Client: The target is the bacterial tRNA threonylcarbamoyladenosine biosynthesis protein TsaE: MEIKIQSLEQIHEAAREFISAMGDNTVFALYGKMGAGKTTFVKALCEELGVSDVITSPTFAIVNEYRSDEGGELIYHFDFYRIKKLSEVYDMGYEDYFYSGALCFIEWPELVEELLPGDAVKVTIEELEDGTRKIVIND

The starting antibody Fv, with VH and VL each numbered sequentially, is: VH: QVQLKESGPGLVAPSQSLSITCTVSGLSISDYGFNWVRQPPGKGLEWLGMIYFLGEIRYNSTLKSRLSISKDNSKSQIFLKMNSLQTIDDARYYCVRQDTSRRILDYWGQGTLVTVSA VL: QAVVTQESALTTSPGETVTLTCRSSTGAVTKKNAANWVQEKPDHLFTGLIGATNIRIPGVPARFSGSLIGDKAALTITGAQTEDEAIYFCALLSGRRTVFGGGTKLTVL

Consultant: All structures and binding effects here are predicted rather than measured, so they may be mistaken.

Client: Does VL Lys32Arg impair binding?

Consultant: Yes, predicted binding is severely impaired. In CDR-L1, Lys32 rests against the target's Gly118 and Asp119. Arginine keeps the charge, but no reliable complex emerges, so contacts cannot explain the loss.

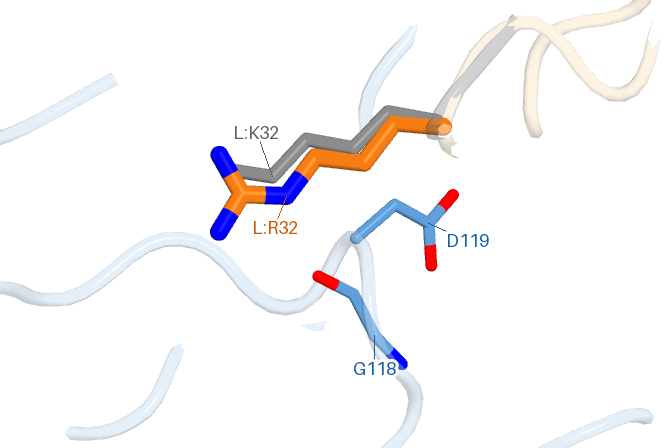
VL Lys32Arg is overlaid on the earlier pose, with the old side chain gray, the new one orange, and target Gly118 and Asp119 blue. The close-ups each come from a single predicted structure, whose polar contacts are dashed; the text follows the consensus of the predictions, so the two can differ.

Client: Comment on whether VH Ser101Thr/VL Lys32Arg favours binding.

Consultant: It strongly disfavours predicted binding, again without a dependable pose. Ser101 in CDR-H3 touches target Tyr99, and adding a methyl group there does not rescue the arginine. The starting design stays.

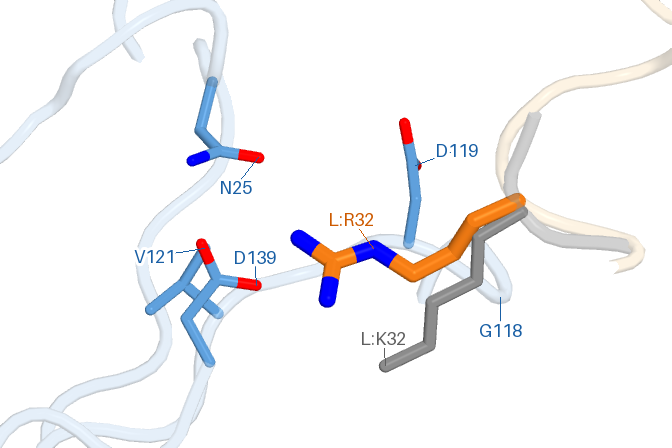
VL Lys32Arg is overlaid on the earlier pose near target Gly118, Asp119 and Val121.

Client: Does VH Leu54Ser/VL Ser94Tyr make a better or a worse binder?

Consultant: A far worse one is predicted. VH Leu54 lies against target Asp96, while VL Ser94 grazes target Asp24. Lost packing or added bulk could be responsible, but the variant cannot be placed with confidence.

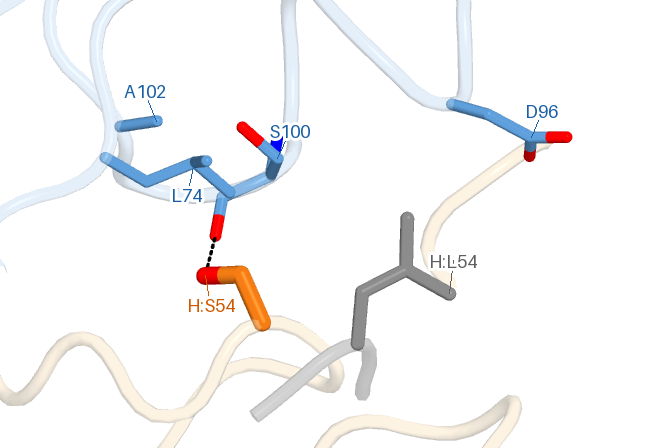
VH Leu54Ser is shown with target Leu74, Asp96 and Ser100.

Client: Does VH Glu56Val/Ser101Thr impair binding?

Consultant: No, it improves predicted binding and becomes the best design so far. In CDR-H2, Glu56 hydrogen-bonds to the target's Leu74 backbone but sits near its negatively charged Glu73. Valine instead packs against target Leu74, Ser100, Gly101 and Ala102, while VH Thr101 keeps the contact with target Tyr99. Relief of charge repulsion is plausible, though neither change is isolated.

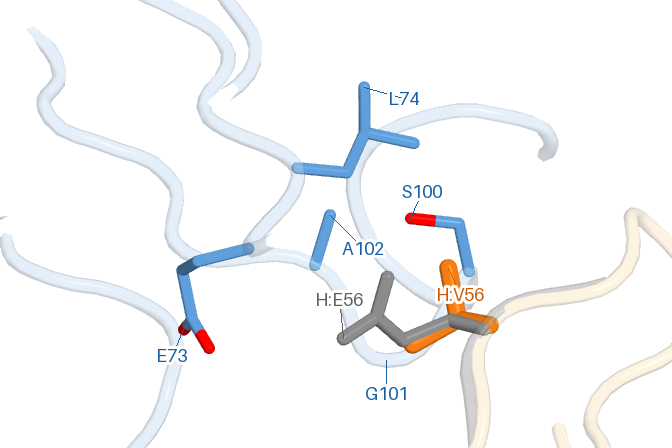
VH Glu56Val is shown with target Glu73, Leu74 and Gly101.

Client: Does VH Tyr52Leu/VL Ser94Arg favour or disfavour binding?

Consultant: It heavily disfavours modelled binding, leaving no trustworthy pose. VH Tyr52 covers target Ser100 and Gly101, and a flat ring may suit those small residues better than branched leucine. The bulky arginine at VL 94 could equally be responsible.

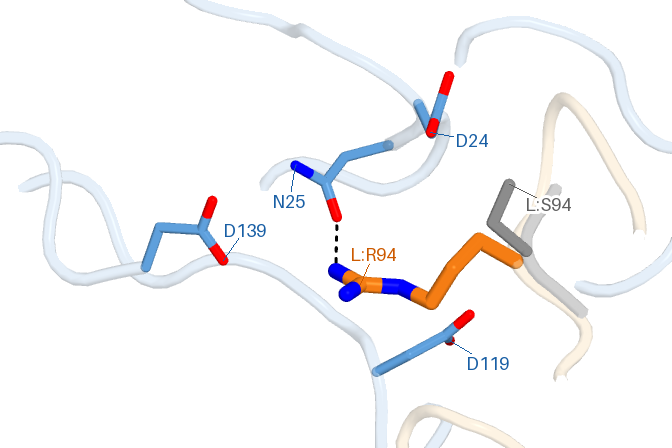
VL Ser94Arg is shown with target Asp24, Asn25 and Asp119.

Client: Is the binder better or worse with VL Ser94Pro/Gly95Asp?

Consultant: Much worse, by prediction. These CDR-L3 residues originally skim target Asp24, with Gly95 also brushing target Thr26. In a shifted pose, proline grazes target Gly118 and aspartate meets target Asp119, pairing like charges. Despite new contacts elsewhere, VH Phe53 leaves target Asp96 and Tyr99, and VH Arg58 loses its salt bridge to target Glu73. Loop stiffening or repulsion may be the cause.

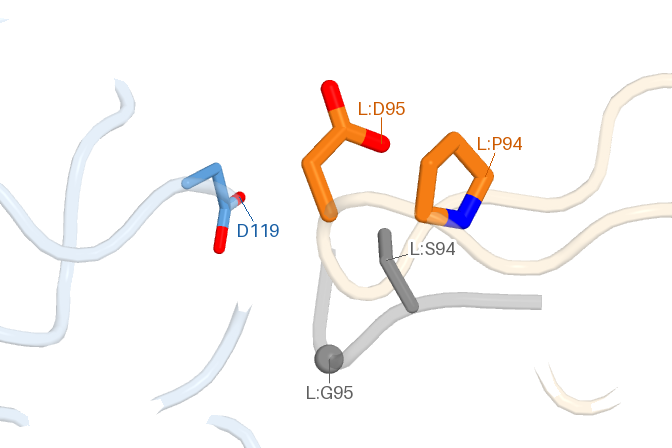
VL Ser94Pro/Gly95Asp is shown near target Asp119, with the old binder overlaid on the new pose.

Client: Does VH Arg58Tyr/Arg103Phe weaken binding?

Consultant: Yes, predicted binding falls sharply. VH Arg58 pairs with target Glu73 and bonds to the target's Gly101 backbone, while VH Arg103 pairs with target Asp119. Neutral rings cannot form those salt bridges, although without a reliable pose that explanation is an inference.

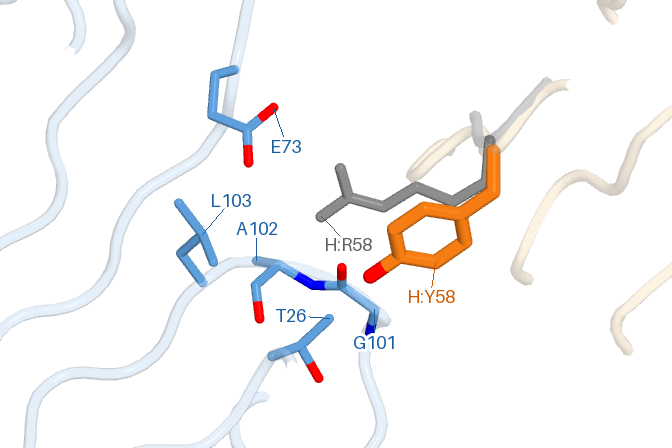
VH Arg58Tyr is overlaid on the earlier pose near target Glu73 and Gly101.

Client: Comment on whether VL Arg96Tyr/Arg97Gly favours binding.

Consultant: It greatly disfavours computed binding, and no convincing complex forms. VL Arg96 hydrogen-bonds to the target backbone at Gly23, Asp24 and Asn25, and VL Arg97 forms a salt bridge with that same Asp24. Replacing both probably releases this loop.

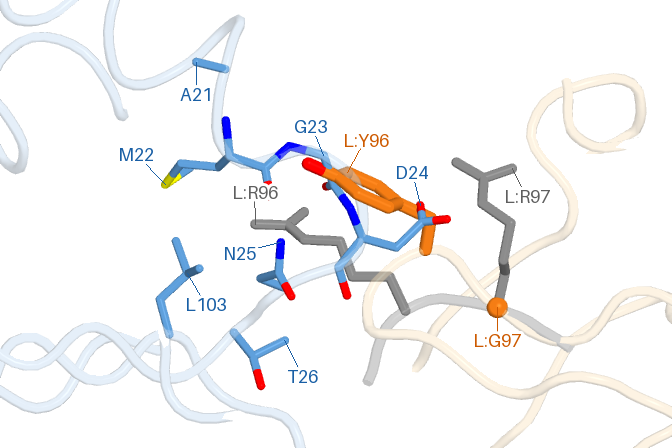
VL Arg96Tyr/Arg97Gly is overlaid on the earlier pose near target Gly23, Asp24 and Asn25.

Client: Would VL Gly95His/Arg96Tyr give a better or a worse binder?

Consultant: A worse one is expected. Histidine gains hydrogen bonds to target Thr26, Val27 and Asp119, but tyrosine merely leans on target Asp24 and Asn25, without arginine's backbone bonds. The pose moves, and VH Phe53 loses target Asp96, Tyr99 and Ser100. The local gains apparently cannot cover those losses.

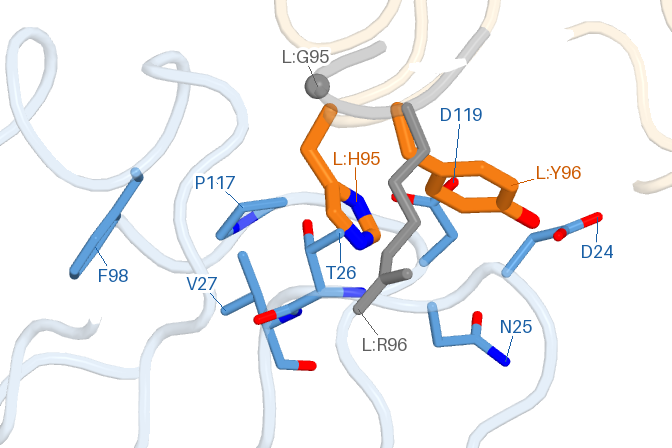
VL Gly95His/Arg96Tyr is shown near target Asp24, Thr26 and Asp119, with the old binder overlaid on the new pose.

Client: Does VH Thr101Phe/VL Ser94His impair binding?

Consultant: Yes, modelled binding is impaired. Phenylalanine keeps target Tyr99 and reaches its neighbour Glu95, and histidine settles against target Asp24. However, VH Phe53 loses target Asp96 and Ser100, and VL Arg96 loses its bond to target Gly23. The larger rings may disturb the surrounding fit.

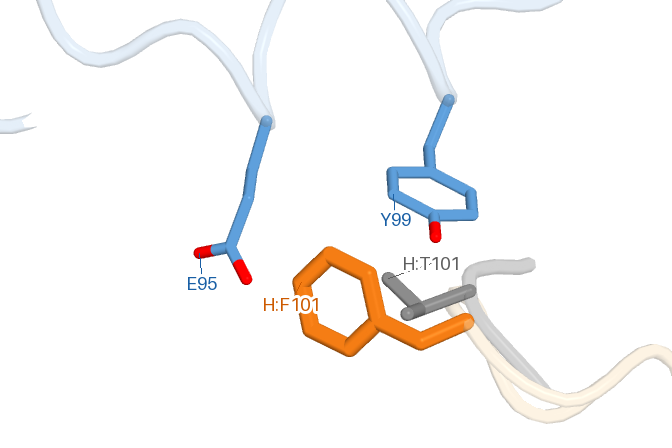
VH Thr101Phe is shown with target Glu95 and Tyr99.

Client: Does VL Gly95Ser favour or disfavour binding?

Consultant: It favours predicted binding and is carried forward. Where glycine hardly reaches target Thr26, serine packs against it and forms a hydrogen bond. This small polar addition seems to outweigh a lost backbone bond between VL Arg96 and target Asp24.

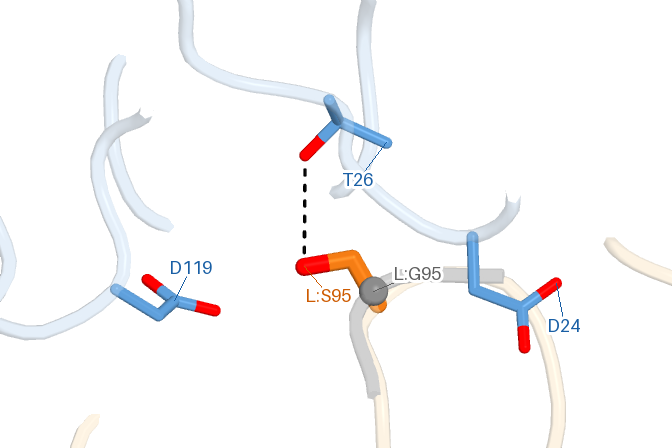
VL Gly95Ser is shown with target Asp24, Thr26 and Asp119.

Client: Is VH Arg58Lys/VL Lys32Arg a better or a worse binder?

Consultant: Far worse than the best design so far, by prediction. Beforehand, VH Arg58 holds target Glu73 and Gly101, and VL Lys32 touches target Asp119. Both changes preserve charge, yet no dependable pose remains to explain the drop.

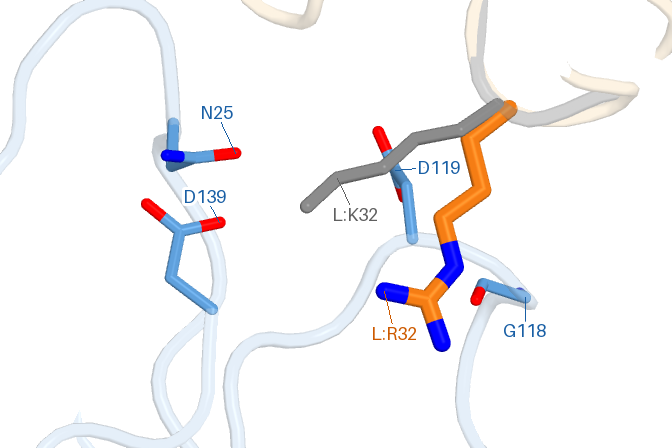
VL Lys32Arg is overlaid on the earlier pose near target Gly118, Asp119 and Asp139.

Client: Does VH Arg103Lys/VL Lys32Arg impair binding?

Consultant: No, predicted binding improves, and both changes are kept. VH Lys103 retains the salt bridge to target Asp119. VL Arg32 lies against the target's Asp119, Val121 and Asp139 and bonds to its Asn138 backbone. VL Lys31 gains target Gly118, while VH Val56 loses some packing. Each earlier variant with VL Arg32 has arginine at VH 103, so two arginines may crowd each other around target Asp119.

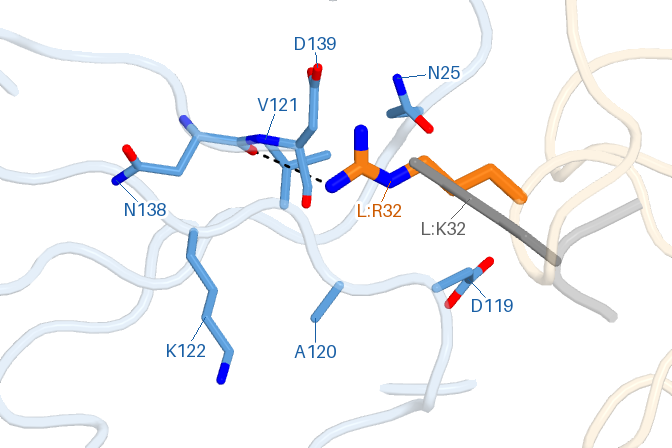
VL Lys32Arg is shown with target Asp119, Val121, Asn138 and Asp139.

Client: Comment on whether VH Leu105Ile favours or disfavours binding.

Consultant: It does neither; computed binding is about the same, so leucine stays. Neither side chain makes steady contact with the target from this CDR-H3 position.

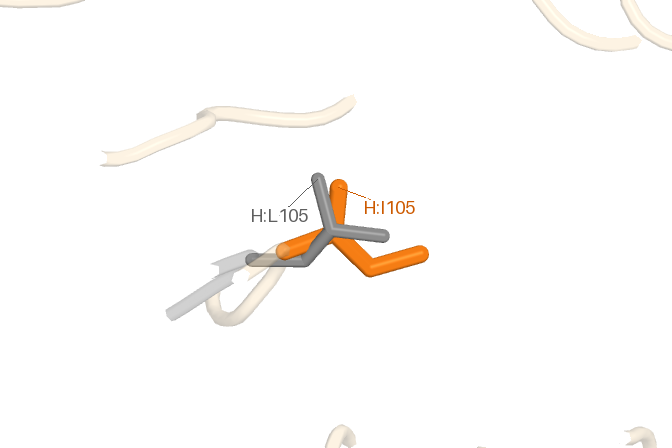
VH Leu105Ile is shown with no target residue close enough to draw.

Client: Does VH Val56Thr/Arg58Tyr make the binder better or worse?

Consultant: Worse, according to the prediction. Threonine still touches the target's Gly101 and adds a bond to its Ser100 backbone. Tyrosine keeps the backbone bond to target Gly101 but loses the salt bridge to target Glu73. Added polarity at VH 56, or a neutral ring at VH 58, may be the cost.

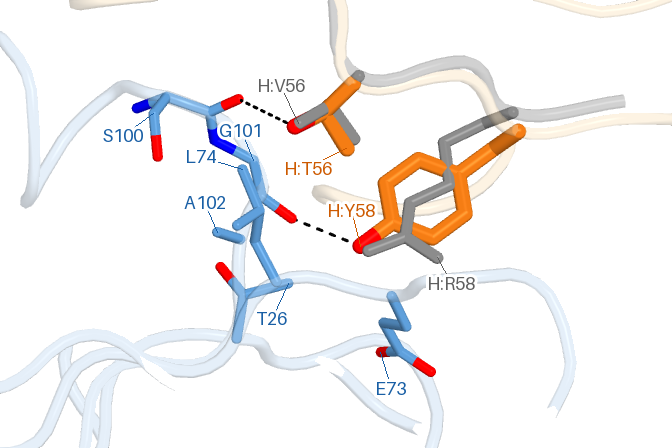
VH Val56Thr/Arg58Tyr is shown with target Glu73, Ser100 and Gly101.

Client: Does VH Arg58Lys/VL Leu93Thr impair binding?

Consultant: No, it improves modelled binding, and both changes are kept. Lysine rests on target Gly101 and retains that backbone bond, but gives up the bridge to target Glu73, which therefore seems dispensable. Neither residue at VL 93 steadily touches the target. The contacts do not clearly explain the gain, and neither change can take sole credit.

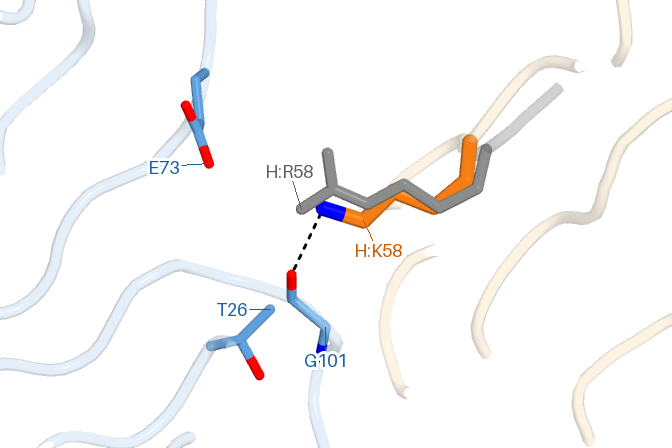
VH Arg58Lys is shown with target Thr26, Glu73 and Gly101.

Client: Which design is best overall?

Consultant: The one carrying VH Glu56Val/Arg58Lys/Ser101Thr/Arg103Lys and VL Lys32Arg/Leu93Thr/Gly95Ser. It has a confidently modelled interface and is predicted to bind far better than the start: VH: QVQLKESGPGLVAPSQSLSITCTVSGLSISDYGFNWVRQPPGKGLEWLGMIYFLGVIKYNSTLKSRLSISKDNSKSQIFLKMNSLQTIDDARYYCVRQDTTRKILDYWGQGTLVTVSA VL: QAVVTQESALTTSPGETVTLTCRSSTGAVTKRNAANWVQEKPDHLFTGLIGATNIRIPGVPARFSGSLIGDKAALTITGAQTEDEAIYFCALTSSRRTVFGGGTKLTVL

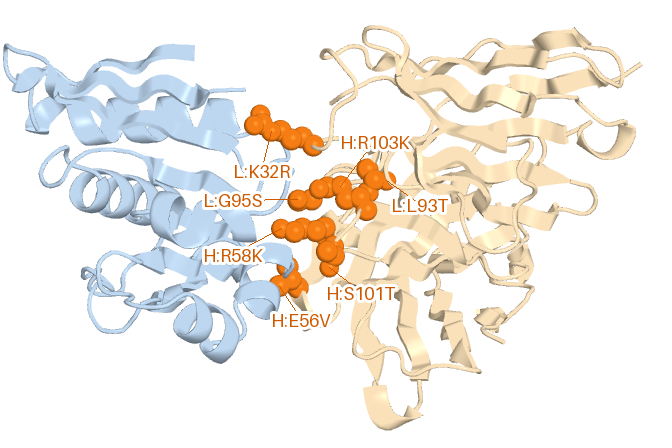
The final complex shows the target pale blue, the binder pale orange, and side chains that differ from the start as orange spheres.

Client: What does this target want from a binder?

Consultant: Against the target's Asp96, Tyr99, Ser100 and Gly101, the predictions favour aromatic and hydrophobic packing from VH Tyr52, Phe53 and Leu54, with compact, uncharged side chains at VH 56 and 101.

They favour positive side chains around its acidic residues. VL Arg96 and Arg97 hold the target's Asp24 loop and Glu73, while VH Lys103 and VL Arg32 together engage its Asp119 and Asp139. VH Lys58 bonds to the target's Gly101 backbone, and a small hydroxyl at VL 95 fits beside target Thr26 and Asp119.

They argue against acidic side chains facing target Glu73 or Asp119, arginine at both VL 32 and VH 103, rings replacing the interface's positive residues, and bulk or proline at VL 94. Most of this comes from paired changes, so it applies more firmly to the combinations than to any single residue.